Scientist: The surface this minibinder covers is mostly helical, a hydrophobic patch bordered by charged side chains and loops. It belongs to a DUF1492 domain-containing protein from Bacillota.

The target sequence is: MKNTSITNNITFENNKKLKNKIEKLLIAYRKIDFYISDRLESIVEYLNQVDLNNVKNIIIIFNIDLEDDIDDIKKEQFKNNNYTLYLKIMDVTLAKLDKYPDKGKVYAEIIRLKYFEKEKHCNERISEIICVSRSTYYRYLKQANIAFGEILFNYIIPEIESMLQENEVDKN

The starting binder is: PTEEERRQALAEELAVELGEAGRNLKRVQALAQKYPGDEAIQREYKRAQKEYIDTFFELLAVR

Backbone model:
Amino acid sequence: MKNTSITNNITFENNKKLKNKIEKLLIAYRKIDFYISDRLESIVEYLNQVDLNNVKNIIIIFNIDLEDDIDDIKKEQFKNNNYTLYLKIMDVTLAKLDKYPDKGKVYAEIIRLKYFEKEKHCNERISEIICVSRSTYYRYLKQANIAFGEILFNYIIPEIESMLQENEVDKN
Amino acid sequence: PTEEERRQALAEELAVELGEAGRNLKRVQALAQKYPGDEAIQREYKRAQKEYIDTFFELLAVR
Repeated sequence: MKNTSITNNITFENNKKLKNKIEKLLIAYRKIDFYISDRLESIVEYLNQVDLNNVKNIIIIFNIDLEDDIDDIKKEQFKNNNYTLYLKIMDVTLAKLDKYPDKGKVYAEIIRLKYFEKEKHCNERISEIICVSRSTYYRYLKQANIAFGEILFNYIIPEIESMLQENEVDKN
Repeated sequence: PTEEERRQALAEELAVELGEAGRNLKRVQALAQKYPGDEAIQREYKRAQKEYIDTFFELLAVR
């Protein structure tokens, strides 16, 4: 499949798949964060065990079907440092969204409250926190998920891949 | 200098640092594979890994 422009032919299908994939990735954040936090007392030395291949391997998580992907993250090929890299990638994505013009800051606040904070907030509570109607909140939530996914897949992941190639650390 | 110019200068500096960290990590990784029981080499490998990842995400955040 040579030089196929994905943006030309499957934008509607990609948006539907993107929305489903982003929600699953965001839901996974808190579970992964809890898993790493549960190991805090032994973690410093373990988190410093980053293999060069771990950065390449974490990109695979973002490319696979996530229906069973939490269990796949627990597979032997994804160690705790892969979990830490997953969180770092998601955190950088949220930071870029927070700086995005227009409603970027509001979108980032919604995602942080709904998916990233250790205390889980229900939708009604979040709409009260950001001081909008519930119908406005649900519209913003959908827009926030889409914006987050666009930053992640159209900027962050490609930039990570480009940076890996620039470094030549992946000679193997 | 403008804020954008400062950001780009920082990104260029971090890109150079990342290249240096990556080459060092590759070198130490090879040593750690060759001498897996050498604790000094294993400590250097962990240090090289941390330096590479920290620089990687600093650059990613700036770009």

Colleague: Every structure and outcome here is computed, and none is confirmed by experiment. The binder's second helix makes most of the contact, laying Tyr52, Ile53, Phe56, Phe57 and Leu60 across the patch.

Scientist: Imagine a mutant with L60Y and R63K. How does its affinity compare with the start?

Colleague: It is predicted to be far lower, with no reliable binding pose. Binder Leu60 sits among the target's Val92, Ile156 and Ile160, where tyrosine may be too bulky. Lysine could also alter binder Arg63's salt bridges to the target's Glu159 and Glu166.

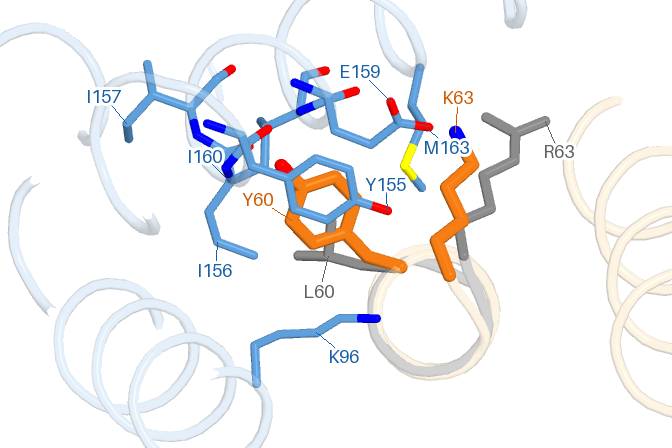
L60Y and R63K overlaid on the earlier pose near target Ile156, Glu159 and Ile160, with old side chains gray, new ones orange and target residues blue. Here and below, any dashes link polar atoms that lie close in one sampled model; the text goes by what most predictions agree on, which may be fewer bonds.

Scientist: Would F56L with L60M be a step backward?

Colleague: The prediction is more like standing still. Binder Leu56 keeps the target's Met163 but loses Ile160 and Leu164, while the flexible Met60 retains most of leucine's packing and reaches the target's Tyr155. The pose shifts, perhaps compensating. The start remains the running best.

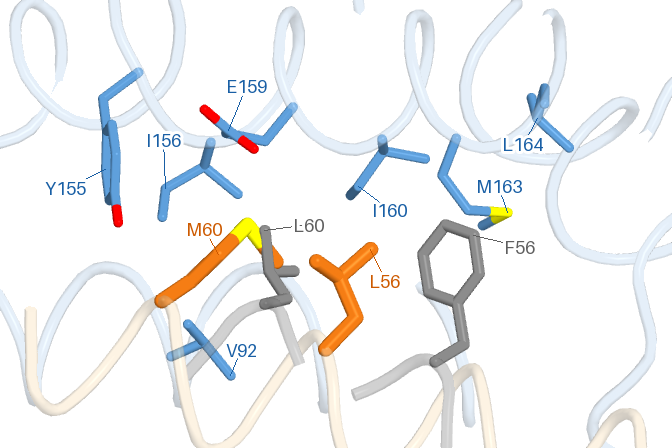
F56L and L60M beside target Tyr155, Ile160 and Met163.

Scientist: Where does a mutant with K26E, Q49D and F56L land?

Colleague: Below the running best in predicted binding. Binder positions 26 and 49 lose their hydrogen bonds to the backbone of the target's Glu168 and Val50, respectively, and Leu56 again packs less widely than phenylalanine. Any of these losses could matter.

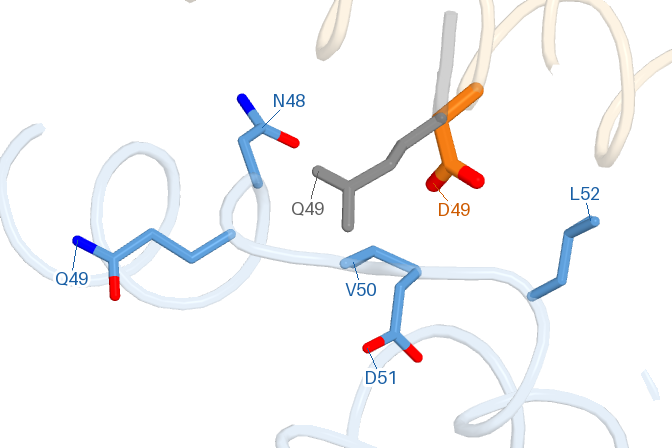
Q49D beside target Val50, Asp51 and Leu52.

Scientist: How does affinity compare with I53H and L59A?

Colleague: It is expected to be much lower, and no convincing complex forms. Binder Ile53 rests on the target's Val50 and Leu85, and Leu59 on its Met163. A polar histidine and a small alanine probably make poorer partners for these oily side chains.

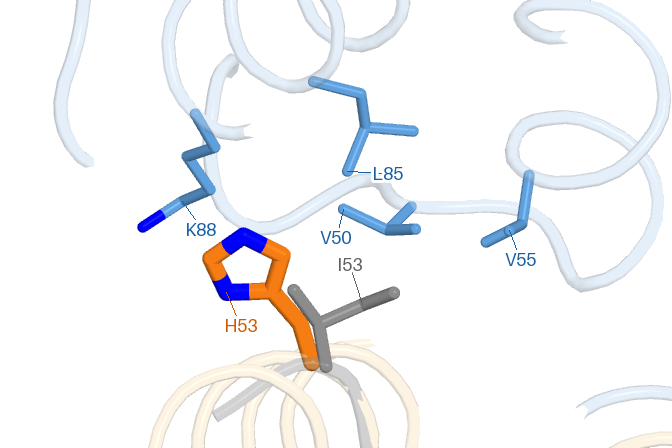
I53H overlaid on the earlier pose near target Val50 and Leu85.

Scientist: Would Q29R, T55I and R63Q set the binder back?

Colleague: Yes, predicted binding worsens sharply, leaving the pose uncertain. Glutamine cannot keep binder Arg63's salt bridges, while Gln29 and Thr55 have no steady target contact to lose. This mutant alone cannot show which substitution is responsible.

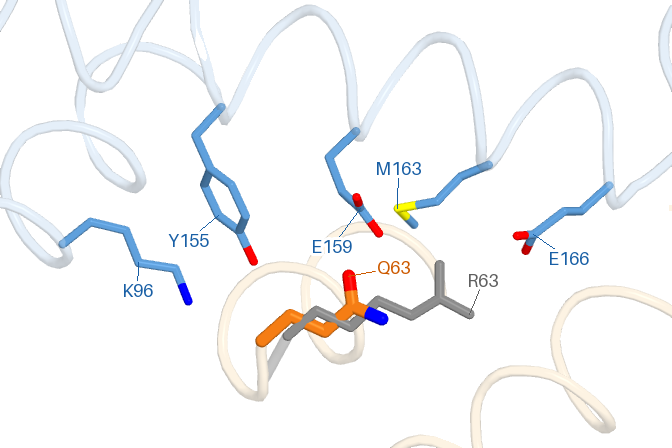
R63Q overlaid on the earlier pose near target Tyr155, Glu159 and Glu166.

Scientist: Where does K46L with L60Y land?

Colleague: Far below the running best, with no dependable pose predicted. Binder Lys46 only grazes the target. Both mutants carrying Tyr60 fare badly, which suggests that its hydrophobic site accommodates a large ring poorly.

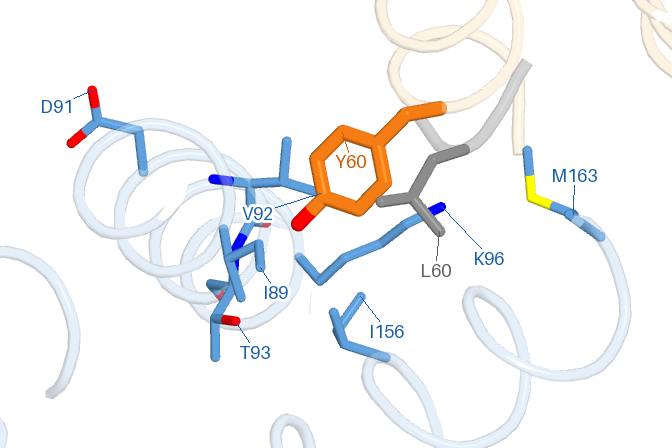
L60Y overlaid on the earlier pose near target Val92, Ile156 and Met163.

Scientist: Imagine L25G, F56Y and F57Y together. What happens to affinity?

Colleague: The predicted affinity drops steeply, and the binder has no clear placement. Glycine removes binder Leu25's packing against the target's Leu52 and may loosen the first helix. The tyrosines add hydroxyls beside the target's Ile160 and Ile89, where burial could be costly.

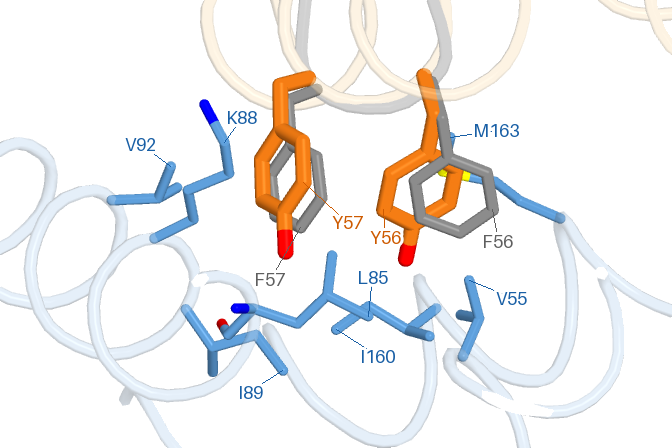
F56Y and F57Y overlaid on the earlier pose near target Leu85, Ile89 and Ile160.

Scientist: Would E39A with R63Q be a step backward?

Colleague: No, it is a large predicted step forward, and becomes the running best. Binder Gln63 gives up arginine's salt bridges and its bond to the target's Tyr155, making a backbone hydrogen bond with the target's Lys96 instead. The pose shifts: binder Arg7 meets target Lys99, binder Gln29 meets target Val169, and binder Gln49 moves its hydrogen bond to the backbone of target Leu52.

Position 39 has no steady target contact either way, though alanine may favor the helix. Neither substitution earns the credit alone, but those salt bridges appear dispensable.

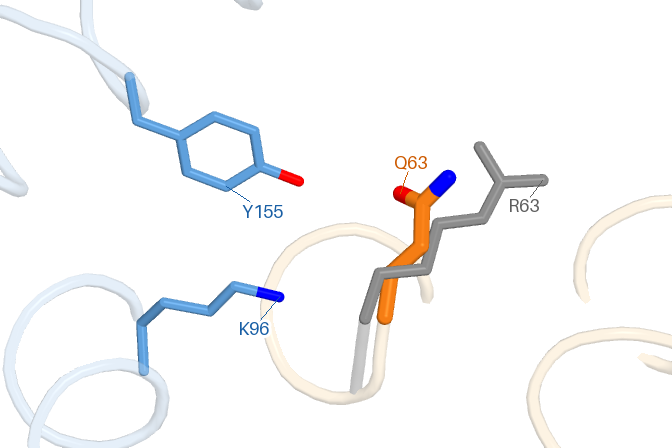
R63Q beside target Lys96 and Tyr155, with the old binder overlaid on the new pose.

Scientist: Where do Y52L, F57V and L60V land against this new running best?

Colleague: Far below it, with no trustworthy complex predicted. Leucine cannot make binder Tyr52's hydrogen bond to the target's Asn167. The valines shorten side chains that both pack against the target's Val92, probably leaving gaps, and they suit helices less well.

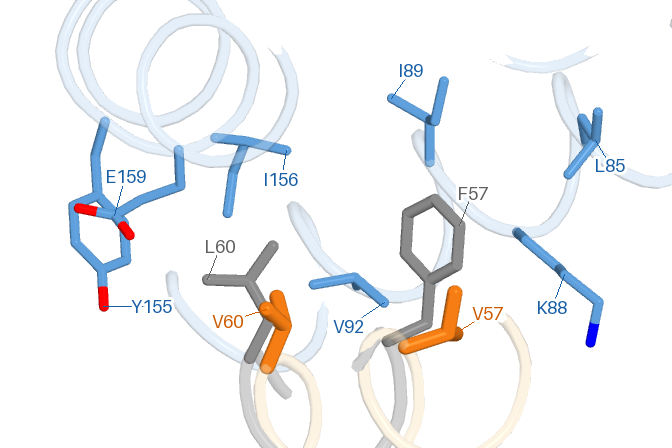
F57V and L60V overlaid on the earlier pose near target Ile89, Val92 and Ile156.

Scientist: How does affinity compare if only D54S and F56L change?

Colleague: It is predicted to be far lower, without a settled pose. Serine cannot maintain binder Asp54's salt bridge to the target's Lys88, and leucine offers less surface than Phe56 to the target's Glu159, Ile160 and Met163. Either could contribute.

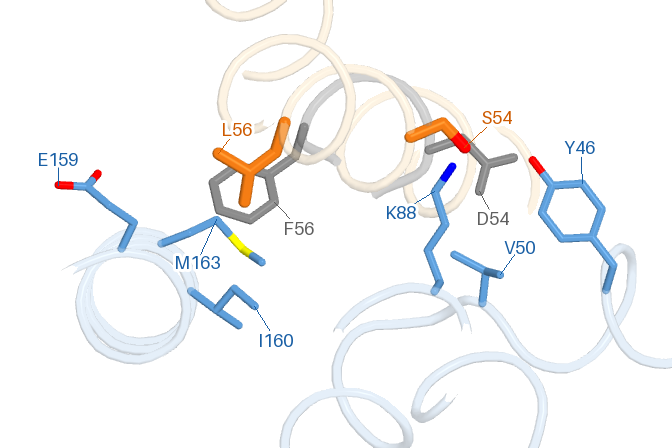
D54S and F56L beside target Lys88, Ile160 and Met163.

Scientist: Would L25Q, F56E and F57Q be a step backward?

Colleague: Yes, modelled binding worsens greatly and no reliable pose remains. Binder Leu25 now only brushes the target, but both phenylalanines pack against its Ile160. Polar replacements would give up that hydrophobic cover, and Glu56 would bring negative charge near the target's Glu159.

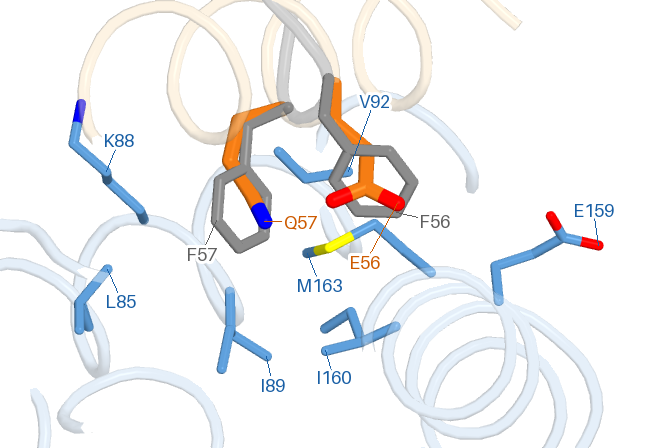
F56E and F57Q overlaid on the earlier pose near target Ile89, Glu159 and Ile160.

Scientist: Where does a mutant with L25P, I53Y and F56L land?

Colleague: Far below the running best in the prediction, with its placement unresolved. Proline may disrupt the binder's first helix. Tyrosine may crowd the spot where binder Ile53 meets the target's Val50, Asp51, Leu52 and Val55, and position 56 loses its ring as well.

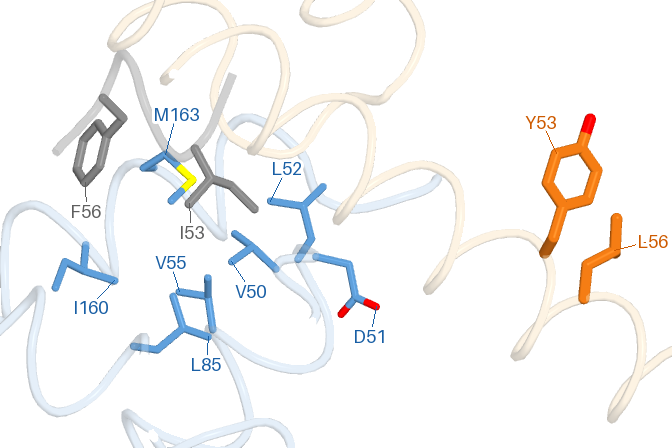
I53Y and F56L overlaid on the earlier pose near target Val50, Val55 and Ile160.

Scientist: Imagine K26Y with Y52M. How does affinity compare?

Colleague: The expected affinity is much lower, and the pose is uncertain. Binder Lys26 hydrogen-bonds to the backbone of the target's Glu166, while Tyr52 packs against the target's Met163 and bonds to its Asn167. Methionine could supply packing but lacks the hydroxyl, so this edge may lose its polar anchoring.

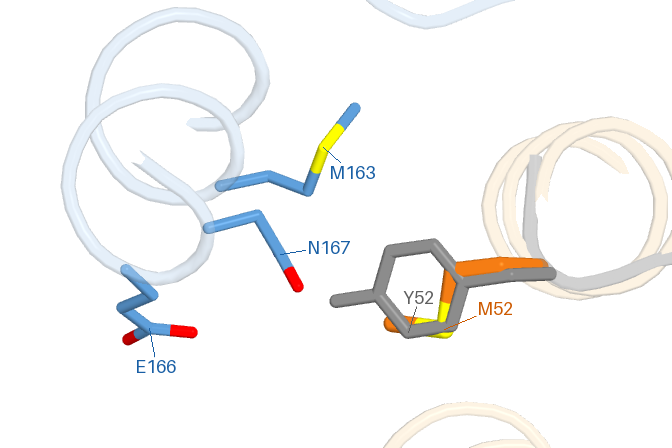
Y52M overlaid on the earlier pose near target Met163, Glu166 and Asn167.

Scientist: Would E17K, Q29R and Y45D be a step backward?

Colleague: No, they are a predicted step forward, and this mutant becomes the running best. Where binder Gln29 touched the target's Val169, the longer arginine packs against target Leu52 and hydrogen-bonds to the backbone of target Asn167. Binder Lys46 gains a salt bridge to target Asp51, and binder Ala61 a backbone hydrogen bond with target Lys99, though the bridge from binder Asp54 to target Lys88 disappears. Lys17 and Asp45 make no steady target contact, but could help indirectly.

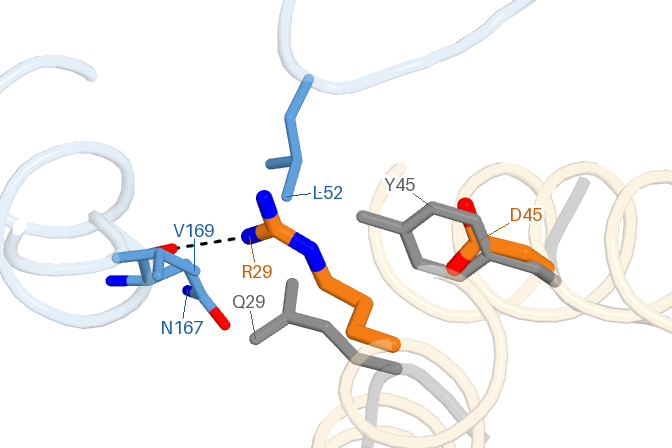
Q29R and Y45D, shown with target Leu52, Asn167 and Val169.

Scientist: Where does R29L with Q63H land?

Colleague: Below the running best in computed binding. Binder Leu29 loses arginine's contacts and only skims the target's Val169, while His63 loses the hydrogen bond with the target's Lys96. Binder Lys46's salt bridge goes too. These polar links plausibly matter, though their effects cannot be separated.

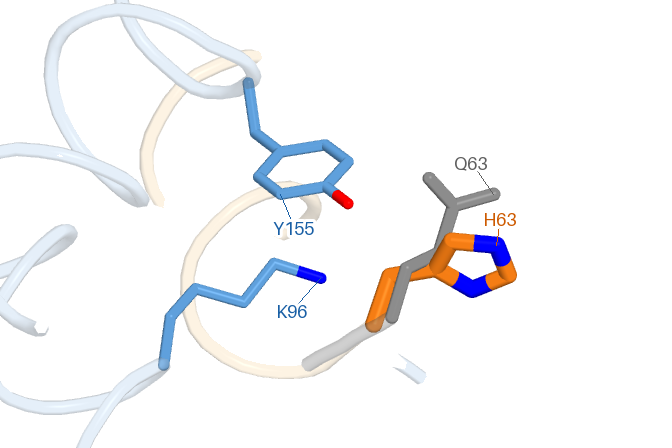
Q63H beside target Lys96 and Tyr155.

Scientist: How does affinity compare with R29H, I53L and F56L?

Colleague: It is predicted to be far lower, with no convincing pose. Histidine lacks binder Arg29's reach, and the leucines reshape the packing against the target's Val55 and Ile160. Preserving hydrophobic character may not be enough when the shape changes.

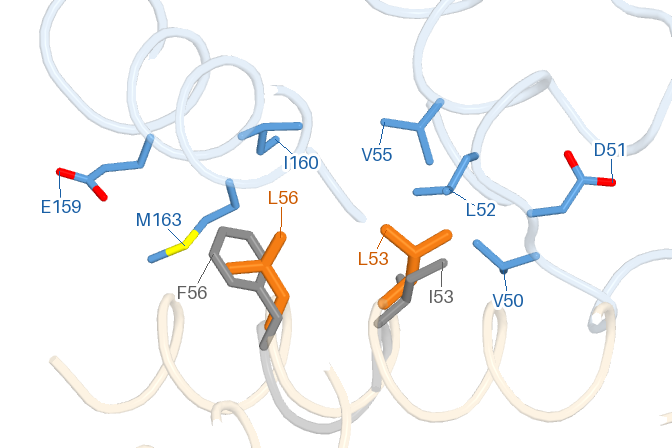
I53L and F56L beside target Val50, Val55, Ile160 and Met163.

Scientist: Would K17E, D45Y and T55I be a step backward?

Colleague: Yes, predicted binding worsens sharply, and the pose is no longer dependable. None of these binder positions steadily touches the target, so contacts do not explain it. Two substitutions restore starting residues, and T55I appeared in an earlier poor mutant, making it a suspect without isolating it.

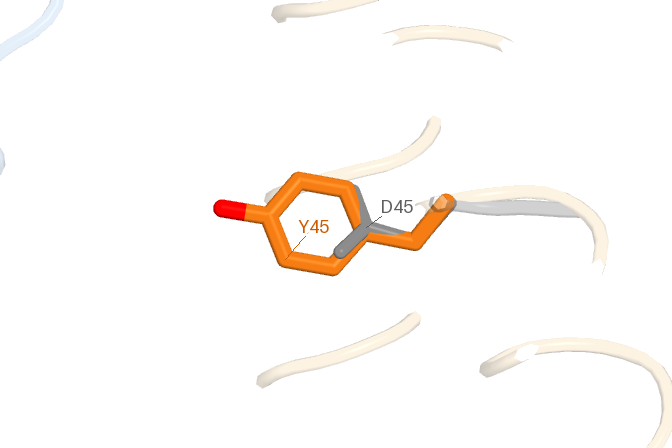
D45Y overlaid on the earlier pose, with no target residue close enough to draw.

Scientist: Which design is best overall?

Colleague: The one carrying E39A and R63Q, followed by E17K, Q29R and Y45D. It is predicted to bind far better than the start, with a confidently modelled interface.

Its sequence is: PTEEERRQALAEELAVKLGEAGRNLKRVRALAQKYPGDAAIQREDKRAQKEYIDTFFELLAVQ

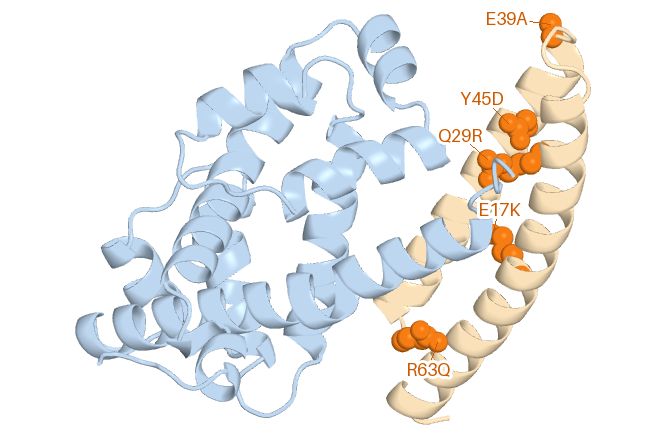
The final complex, with the target pale blue, the binder pale orange and side chains that differ from the start as orange spheres.

Scientist: So what does this target want from a binder?

Colleague: The predictions favor a helix with closely fitted hydrophobic side chains. Binder Ile53 covers the target's Val50 and Val55, Phe56 its Ile160 and Met163, Phe57 its Ile89 and Val92, and Leu60 its Val92 and Ile156. Around that core, they favor hydrogen-bonding groups: binder Tyr52 and Arg29 for the target's Asn167, Gln49 for its Leu52 backbone, and Gln63 beside its Lys96. Binder Lys46 adds a positive charge opposite target Asp51.

They disfavor polar or much smaller side chains in the core, tyrosine at binder position 53 or 60, and glycine or proline at 25. Leucine at 56 holds level only alongside Met60. Because every mutant combines substitutions, these preferences for individual positions remain inferences.